# Shaping a nanobody against a HicB family antitoxin

How does a binder cover a surface where greasy side chains lie among charges, amides and exposed backbone? It has to bury the nonpolar groups while finding partners for the polar ones it takes out of water. That is the problem at this site, built from strands, helices and loops, on a HicB family antitoxin of a type II toxin-antitoxin system from Actinomycetes.

Target sequence: MVVGRPTYTALASRDGRWWLIRVPGLGHNPEDGIYTQARKRADIEPMARELIALCLEVAMDSFDVQVELPGRS

Starting nanobody (VHH): QVQLVESGGGLVQAGGSLRLSCAASRRLSSSGTMAWFRQAPGKEREFVAKITSLNGRTTYGDSVKGRFTISRDNAEYLVYLQMDSLKPEDTAVYYCAASEYYLRDSEEEFFDYWGQGTQVTVSS

Predicted starting complex, target first:
């Protein structure tokens, strides 16, 4: 039997000097998701990973994170 | 907008205890963070403690770890700072601060909302 790692999507957008990060489908209200922020683009995945691990109470290395930036429109 | 109002400050002898309260005008997001900072005369404002709404996790500044306890009352949008074993060095204006986001770091620039402060004076 193959056990797959879960993958969570982190939606990131720039708002002034911060990157706003939302992970949908988690938290008390999954429609809203859970939220954090990062100063630099390179910090988006680490912050999202920390947020998810805190919310689910799982090890930081037990899942994958896929960072998605909104397309330019 | 969130308004924050601190209370509970005062004069206390060294070795004593005080409990500070911070009332928020509305509930912060489920990912939000509330914190206490303090500023002694002639010093920069320093981090004291924070609590994360997501799972109630707490973080403390090194100078207060083991003596101060941050807690919250979910029903009343209140955050408390229990200060035990007070020292004259704890004399400062204590500020409540808040953010709508989960915060890993404790730098004051991450907090969007601030109270006006309450004075704590610890006499020897």
């Amino acid at each position: 039997m193959v056990v797959g790692r879960p993958t969570y999507t982190a939606l990131a957008s720039r708002d002034g000097r911060w990157w706003l990060i939302r992970v949908p489908g988690l938290g008390h209200n999954p429609e809203d998701g859970i939220y954090t922020q990062a100063r630099k683009r390179a910090d988006i995945e680490p912050m999202a990973r920390e947020l998810i691990a805190l919310c689910l109470e799982v090890a930081m290395d037990s899942f994958d994170v896929q960072v998605e930036l909104p397309g330019r429109s | 907008q969130v308004q924050l109002v601190e209370s509970g400050g005062g004069l206390v002898q060294a070795g004593g205890s005080l409990r500070l309260s911070c009332a928020a005008s509305r509930r912060l997001s489920s990912s939000g963070t509330m914190a206490w900072f303090r500023q002694a005369p002639g010093k920069e404002r320093e981090f004291v403690a924070k609590i994360t709404s997501l799972n109630g996790r707490t973080t403390y500044g090194d100078s207060v770890k083991g003596r101060f306890t941050i807690s919250r009352d979910n029903a009343e949008y209140l955050v408390y700072l229990q200060m035990d074993s007070l020292k004259p060095e704890d004399t400062a204006v204590y500020y409540c601060a808040a953010s709508e986001y989960y915060l890993r770091d404790s730098e004051e620039e991450f907090f969007d909302y601030w109270g006006q402060g309450t004075q704590v004076t610890v006499s020897s």

None of these binders has been made or tested; both the structures and the effects on binding are computed. Numbering is sequential along each chain and follows no antibody scheme. Each step makes one replacement in the parent sequence, meaning the best binder so far. CDR1, CDR2 and CDR3 are the binder's three variable loops.

## CDR1 and the flank of CDR3

Step 1. Should we worry about what p.Gly32Trp, in CDR1, does to binding?

Result: No, predicted binding improves greatly, and this becomes the parent sequence. Neither glycine nor tryptophan makes a lasting target contact, but the neighbors change. Binder Ser29 now rests on target Tyr35, while binder Ser30 meets target Gly27 and hydrogen-bonds to the backbone of target His28. Binder Ser31 and Arg104 stop packing against target Tyr35 and Glu50, respectively. Exchanging flexible glycine for a bulky residue may settle the loop into a better-fitting shape.

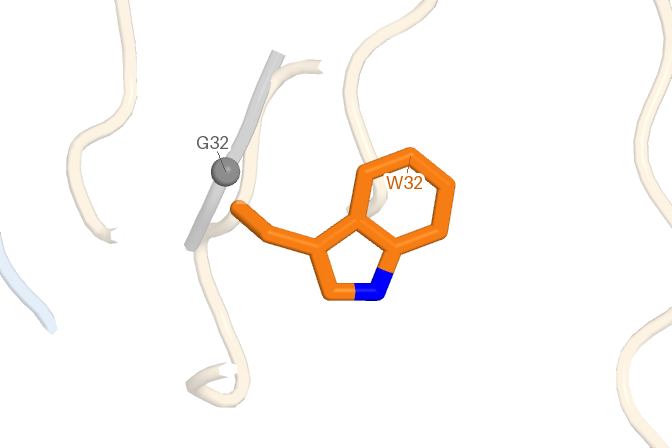
The p.Gly32Trp site, with the old side chain gray and the new one orange; target residues, blue in other close-ups, are too distant to draw. The close-ups each come from a single predicted structure, whose polar contacts are dashed; the discussion ignores those that don't recur across predictions.

Step 2. If we swap in p.Glu109Gln, in CDR3, does the binder hold the target any differently?

Result: Not really; the modelled hold is about the same, and the parent sequence stays. Glutamate forms salt bridges with target Arg17 and Arg39 and lies against target Trp18. Neutral glutamine only grazes Arg17 and Trp18. Elsewhere, binder Phe110 leaves target Arg39, while binder Arg27 and Leu28 engage target His28. Either the salt bridges contribute little or these gains offset them.

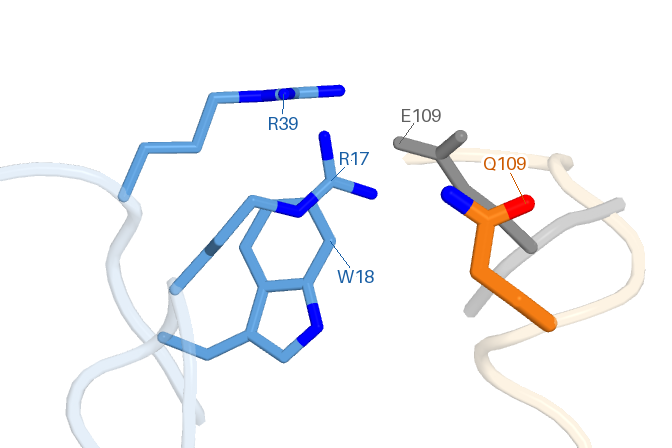
The replacement p.Glu109Gln beside target Arg17, Trp18 and Arg39.

Step 3. With p.Ser30Thr, in CDR1, is binding tightened or loosened?

Result: Seemingly neither, by prediction, so serine stays. Threonine keeps serine's contacts with target Gly27 and His28, including the bond to the backbone. It adds another hydrogen bond to His28 and reaches target Ile34, while binder Arg27 settles against His28. The extra contacts bring no evident benefit.

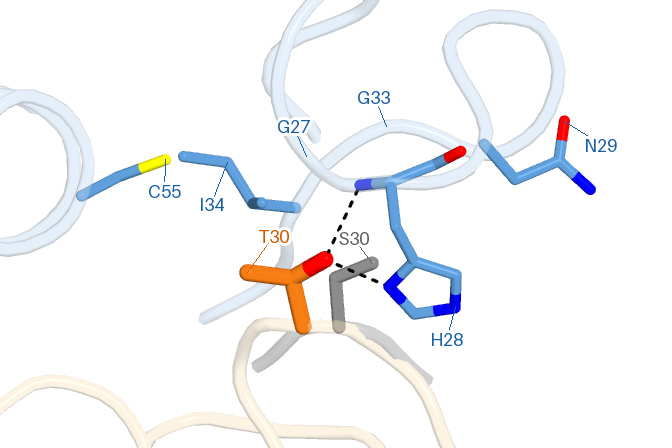
The replacement p.Ser30Thr among target Gly27, His28, Ile34 and their neighbors.

## The target's strands and neighboring loop

Step 4. Is p.Tyr101Arg, in CDR3, any cause for concern?

Result: No, it is expected to enhance binding, and it joins the parent sequence. Tyrosine lies across target Leu20, Tyr35, Thr36 and Gln37. Arginine still covers Leu20, Tyr35 and Thr36 but hydrogen-bonds to Gln37. Its hydrocarbon stem probably preserves the packing while its tip satisfies the amide. Binder Arg27 also gains target His28, whereas binder Glu109 and Phe110 lose their packing against target Trp18 and Arg39, respectively.

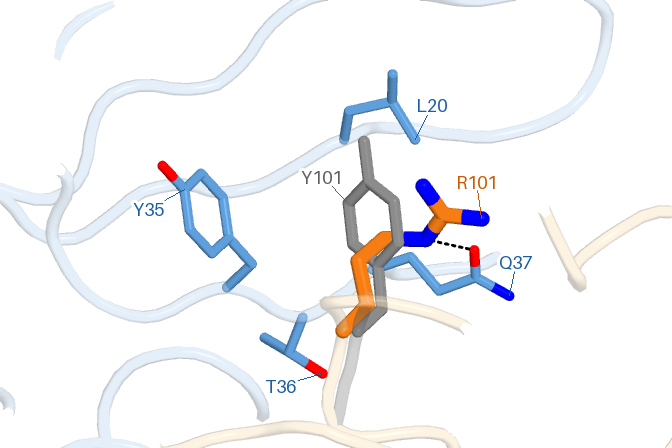
The replacement p.Tyr101Arg with target Leu20, Tyr35, Thr36 and Gln37.

Step 5. Does swapping in p.Glu107Tyr, in CDR3, change the binder's grip?

Result: Not appreciably in the model, and the replacement is dropped. Neither the parent sequence's glutamate nor the new tyrosine touches the target consistently, which may be why an acid and an aromatic ring serve equally well.

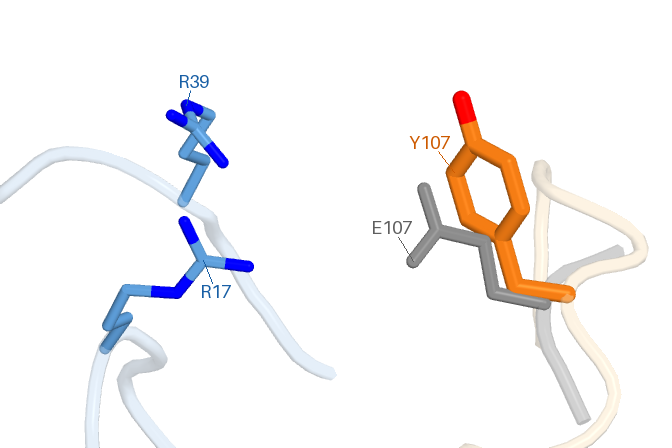
The replacement p.Glu107Tyr near target Arg17 and Arg39.

Step 6. Does p.Ser30Tyr, in CDR1, tighten or loosen binding?

Result: Neither, as computed, so serine is retained. Tyrosine spreads over target Gly27, His28, Ile34 and Cys55, but gives up serine's hydrogen bonds to His28. Broader packing may roughly repay the lost polar contacts.

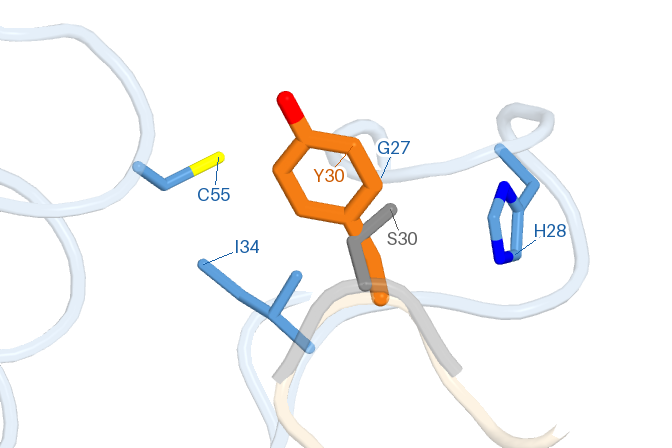
The replacement p.Ser30Tyr with target Gly27, His28, Ile34 and Cys55.

Step 7. Should we worry about p.Leu103Ser, in CDR3?

Result: Yes, binding is predicted to worsen, and leucine stays. Leucine rests against target Gln37, which the shorter serine hardly reaches. Even a polar residue such as glutamine offers surface to pack against, and serine probably leaves too much of it uncovered.

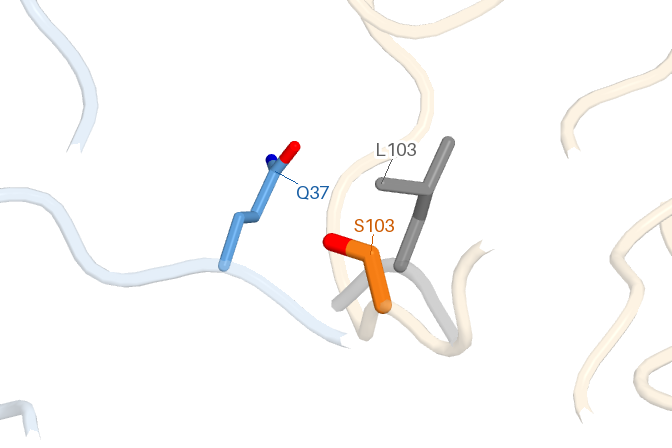
The replacement p.Leu103Ser beside target Gln37.

Step 8. With p.Phe110Leu swapped into CDR3, does the binder hold on any differently?

Result: Not really; predicted binding is much as before, and phenylalanine remains. Its ring touches target Trp18 and Gln37, whereas leucine keeps only Trp18. A smaller nonpolar side chain appears sufficient against that indole ring.

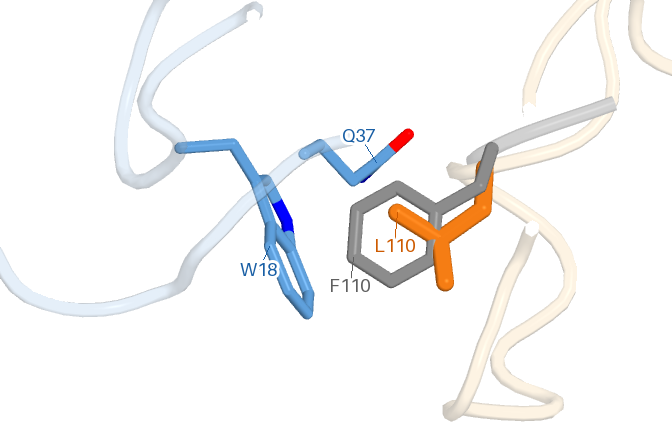
The replacement p.Phe110Leu with target Trp18 and Gln37.

## The target's helices and the strands beside them

Step 9. With p.Asn55Ser, in CDR2, is binding tighter or looser?

Result: Apparently neither in the model, and the parent sequence stands. Asparagine leans on Leu54 in a target helix, while serine only brushes it. That meeting of a polar side chain with a greasy one seems to contribute little.

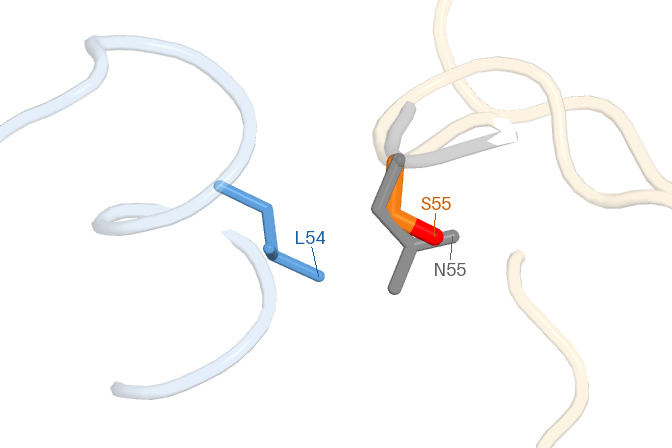
The replacement p.Asn55Ser beside target Leu54.

Step 10. Is there reason to worry about p.Arg101Trp, in CDR3?

Result: Yes, predicted binding worsens sharply, so arginine is kept. Tryptophan still covers target Leu20, Tyr35 and Thr36 but makes no hydrogen bond to target Gln37. Binder Phe110 also loses Gln37, and binder Ser30 loses a hydrogen bond to target His28. The missing bond to Gln37 probably matters, but tyrosine lacks it too at a smaller cost, so the rigid, bulky indole may also fit poorly.

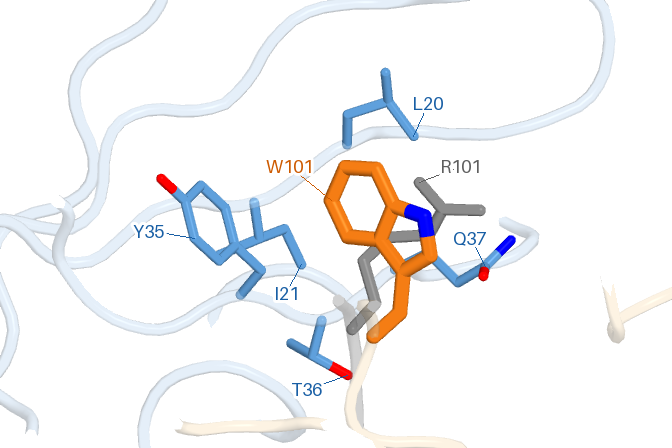
The replacement p.Arg101Trp among target Leu20, Ile21, Tyr35, Thr36 and Gln37.

Step 11. If we swap in p.Arg101Pro instead, does the hold change?

Result: Yes, the modelled hold is far weaker, and arginine again stays. Proline touches target Tyr35, Thr36 and Gln37, but loses target Leu20 and the hydrogen bond to Gln37. Binder Arg27, Asn55 and Phe110 let go of target His28, Leu54 and Gln37, respectively, although binder Glu109 and Phe110 pick up target Arg39. Proline probably lacks the reach and the hydrogen-bond donor that suit this position, and its ring may constrain the loop awkwardly.

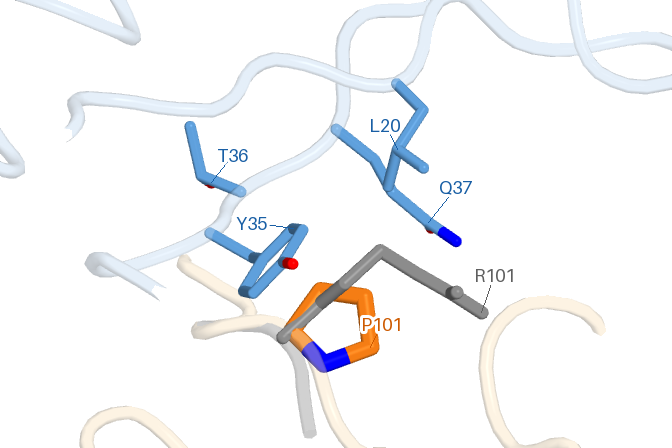
The replacement p.Arg101Pro with target Leu20, Tyr35, Thr36 and Gln37.

Step 12. Is binding tightened or loosened by p.Leu28Met, in CDR1?

Result: Neither, by the look of the prediction, and leucine is kept. Leucine hydrogen-bonds to target His28 through its own backbone, while methionine has only a glancing contact there. This bond seems dispensable.

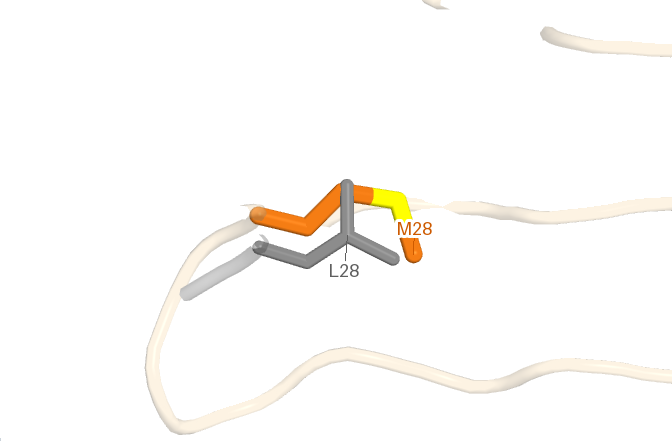
The replacement p.Leu28Met, with no target residue near enough to draw.

Step 13. Should p.Leu103Tyr, in CDR3, concern us?

Result: Yes, binding is expected to weaken, and the replacement is set aside. Tyrosine keeps leucine's contact with target Gln37 and extends to target Met47. Binder Glu109 gains target Trp18 and a salt bridge to target Arg39, but binder Phe110 loses Trp18. Since both serine and tyrosine fall short, the position appears to prefer a medium-sized nonpolar side chain.

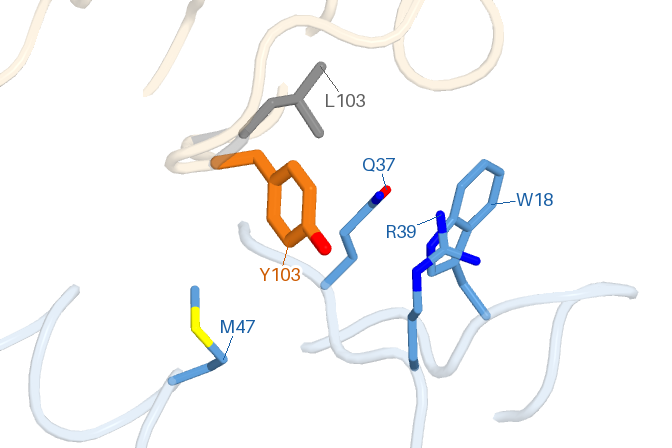
The replacement p.Leu103Tyr among target Trp18, Gln37, Arg39 and Met47.

Step 14. Does the binder hold the target differently with p.Tyr102His in CDR3?

Result: Not really; the computed hold is similar, and tyrosine stays. Tyrosine lies against target Thr36, Met47, Glu50 and Leu54 and hydrogen-bonds to Glu50. Histidine loses that bond and packs against target Leu51 and Leu54. Both use their backbone to hydrogen-bond with target Thr36 and the backbone of target Tyr35. This shared main-chain pairing may matter more than the choice of ring.

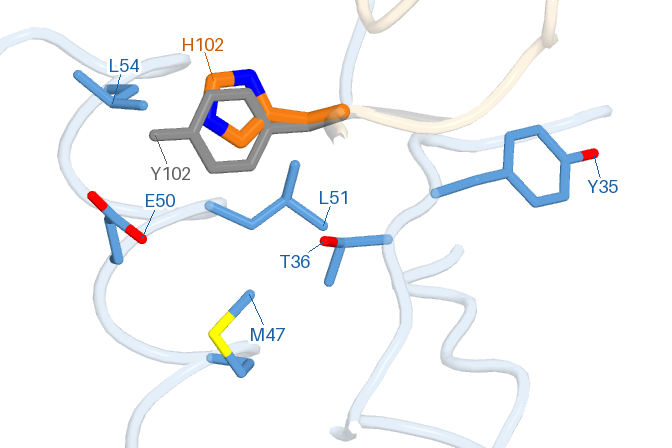
The replacement p.Tyr102His with target Tyr35, Thr36, Met47, Glu50, Leu51 and Leu54.

## Around target His28 and Trp18

Step 15. With p.Ser31Gly, in CDR1, does binding tighten or loosen?

Result: It loosens, according to the prediction, so serine remains. Serine sits against target Ile34 and hydrogen-bonds to the backbone of target Tyr35, whereas glycine keeps no lasting contact. Binder Arg27 and Ser30 each lose an interaction with target His28, and binder Ser29 leaves Tyr35. Binder Glu109 and Phe110 gain packing against target Trp18 and Arg39, respectively, without making up the difference. Glycine probably both removes an anchor and makes CDR1 more mobile.

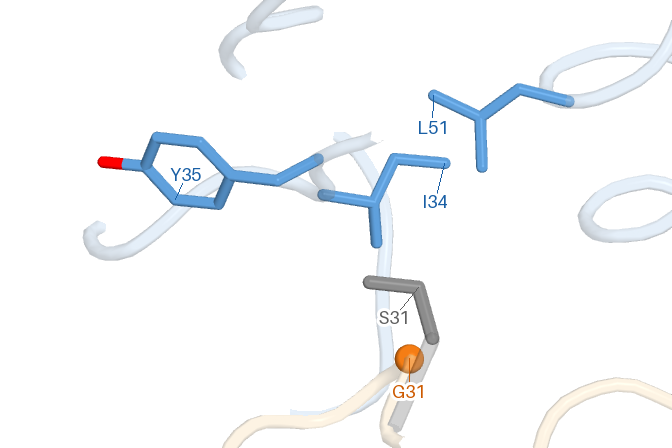
The replacement p.Ser31Gly near target Ile34, Tyr35 and Leu51.

Step 16. Need we worry about p.Arg27Gln, in CDR1?

Result: No, it seems to leave predicted binding alone, and the parent sequence is unchanged. Glutamine still rests on target His28 but lacks arginine's hydrogen bond to it. Neither that bond nor the positive charge appears essential here.

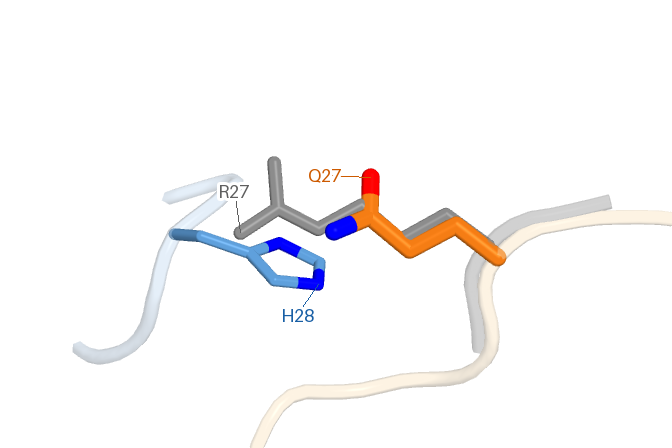
The replacement p.Arg27Gln beside target His28.

Step 17. If we swap p.Phe110Trp into CDR3, is the grip any different?

Result: Not noticeably in the model, so phenylalanine stays. Tryptophan keeps target Trp18 and Gln37 and adds target Arg39. Binder Arg101 also reaches Trp18, and binder Glu109 forms a salt bridge with Arg39. Leucine, phenylalanine and tryptophan all touch Trp18 and fare alike, suggesting that nonpolar cover there is enough.

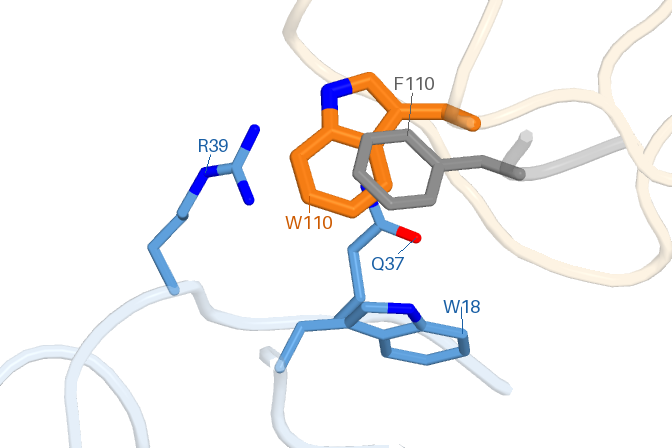
The replacement p.Phe110Trp with target Trp18, Gln37 and Arg39.

Step 18. With p.Asp105Glu, in CDR3, is binding tightened or loosened?

Result: Tightened, by the look of the prediction, and the replacement is kept. Aspartate only skims target Trp18, whereas glutamate lies against it and hydrogen-bonds to target Gln37. The charge is unchanged, so the gain probably comes from the reach of one extra methylene group.

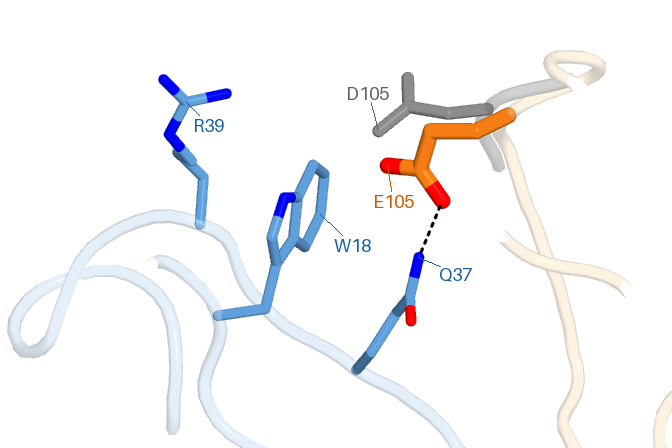
The replacement p.Asp105Glu with target Trp18, Gln37 and Arg39.

## The whole interface

The best design carries p.Gly32Trp, p.Tyr101Arg and p.Asp105Glu. It is predicted to bind far better than the starting nanobody, and its interface is modelled with confidence.

Final sequence: QVQLVESGGGLVQAGGSLRLSCAASRRLSSSWTMAWFRQAPGKEREFVAKITSLNGRTTYGDSVKGRFTISRDNAEYLVYLQMDSLKPEDTAVYYCAASERYLRESEEEFFDYWGQGTQVTVSS

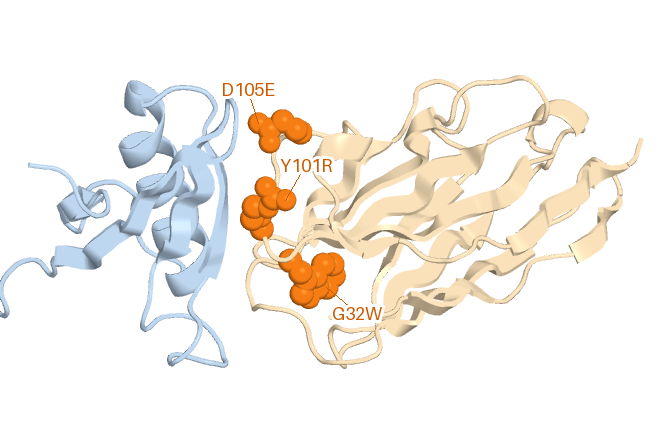
The final complex, with the target pale blue, the binder pale orange and the side chains that differ from the start as orange spheres.

What does this target want from a binder? The predictions favor close attention to its strand from Ile34 to Gln37. In the binder's CDR3, they favor long side chains that both pack and hydrogen-bond to target Gln37, namely Arg101 and Glu105, with the medium-sized, nonpolar Leu103 between them. Binder position 102 pairs its backbone with the strand and accepts tyrosine or histidine, while position 110 accepts several nonpolar side chains against target Trp18. In CDR1, they favor Ser31, bonded to the target backbone, and a bulky Trp32 that seems to act through loop shape.

The predictions disfavor tryptophan or proline at binder position 101, serine or tyrosine at 103, and glycine at 31 or 32. Simply adding contacts at binder positions 30 or 110 brings no predicted gain. The favored binder holds its loops against the target strand, with side chains long enough to cover nonpolar surface and reach a polar partner.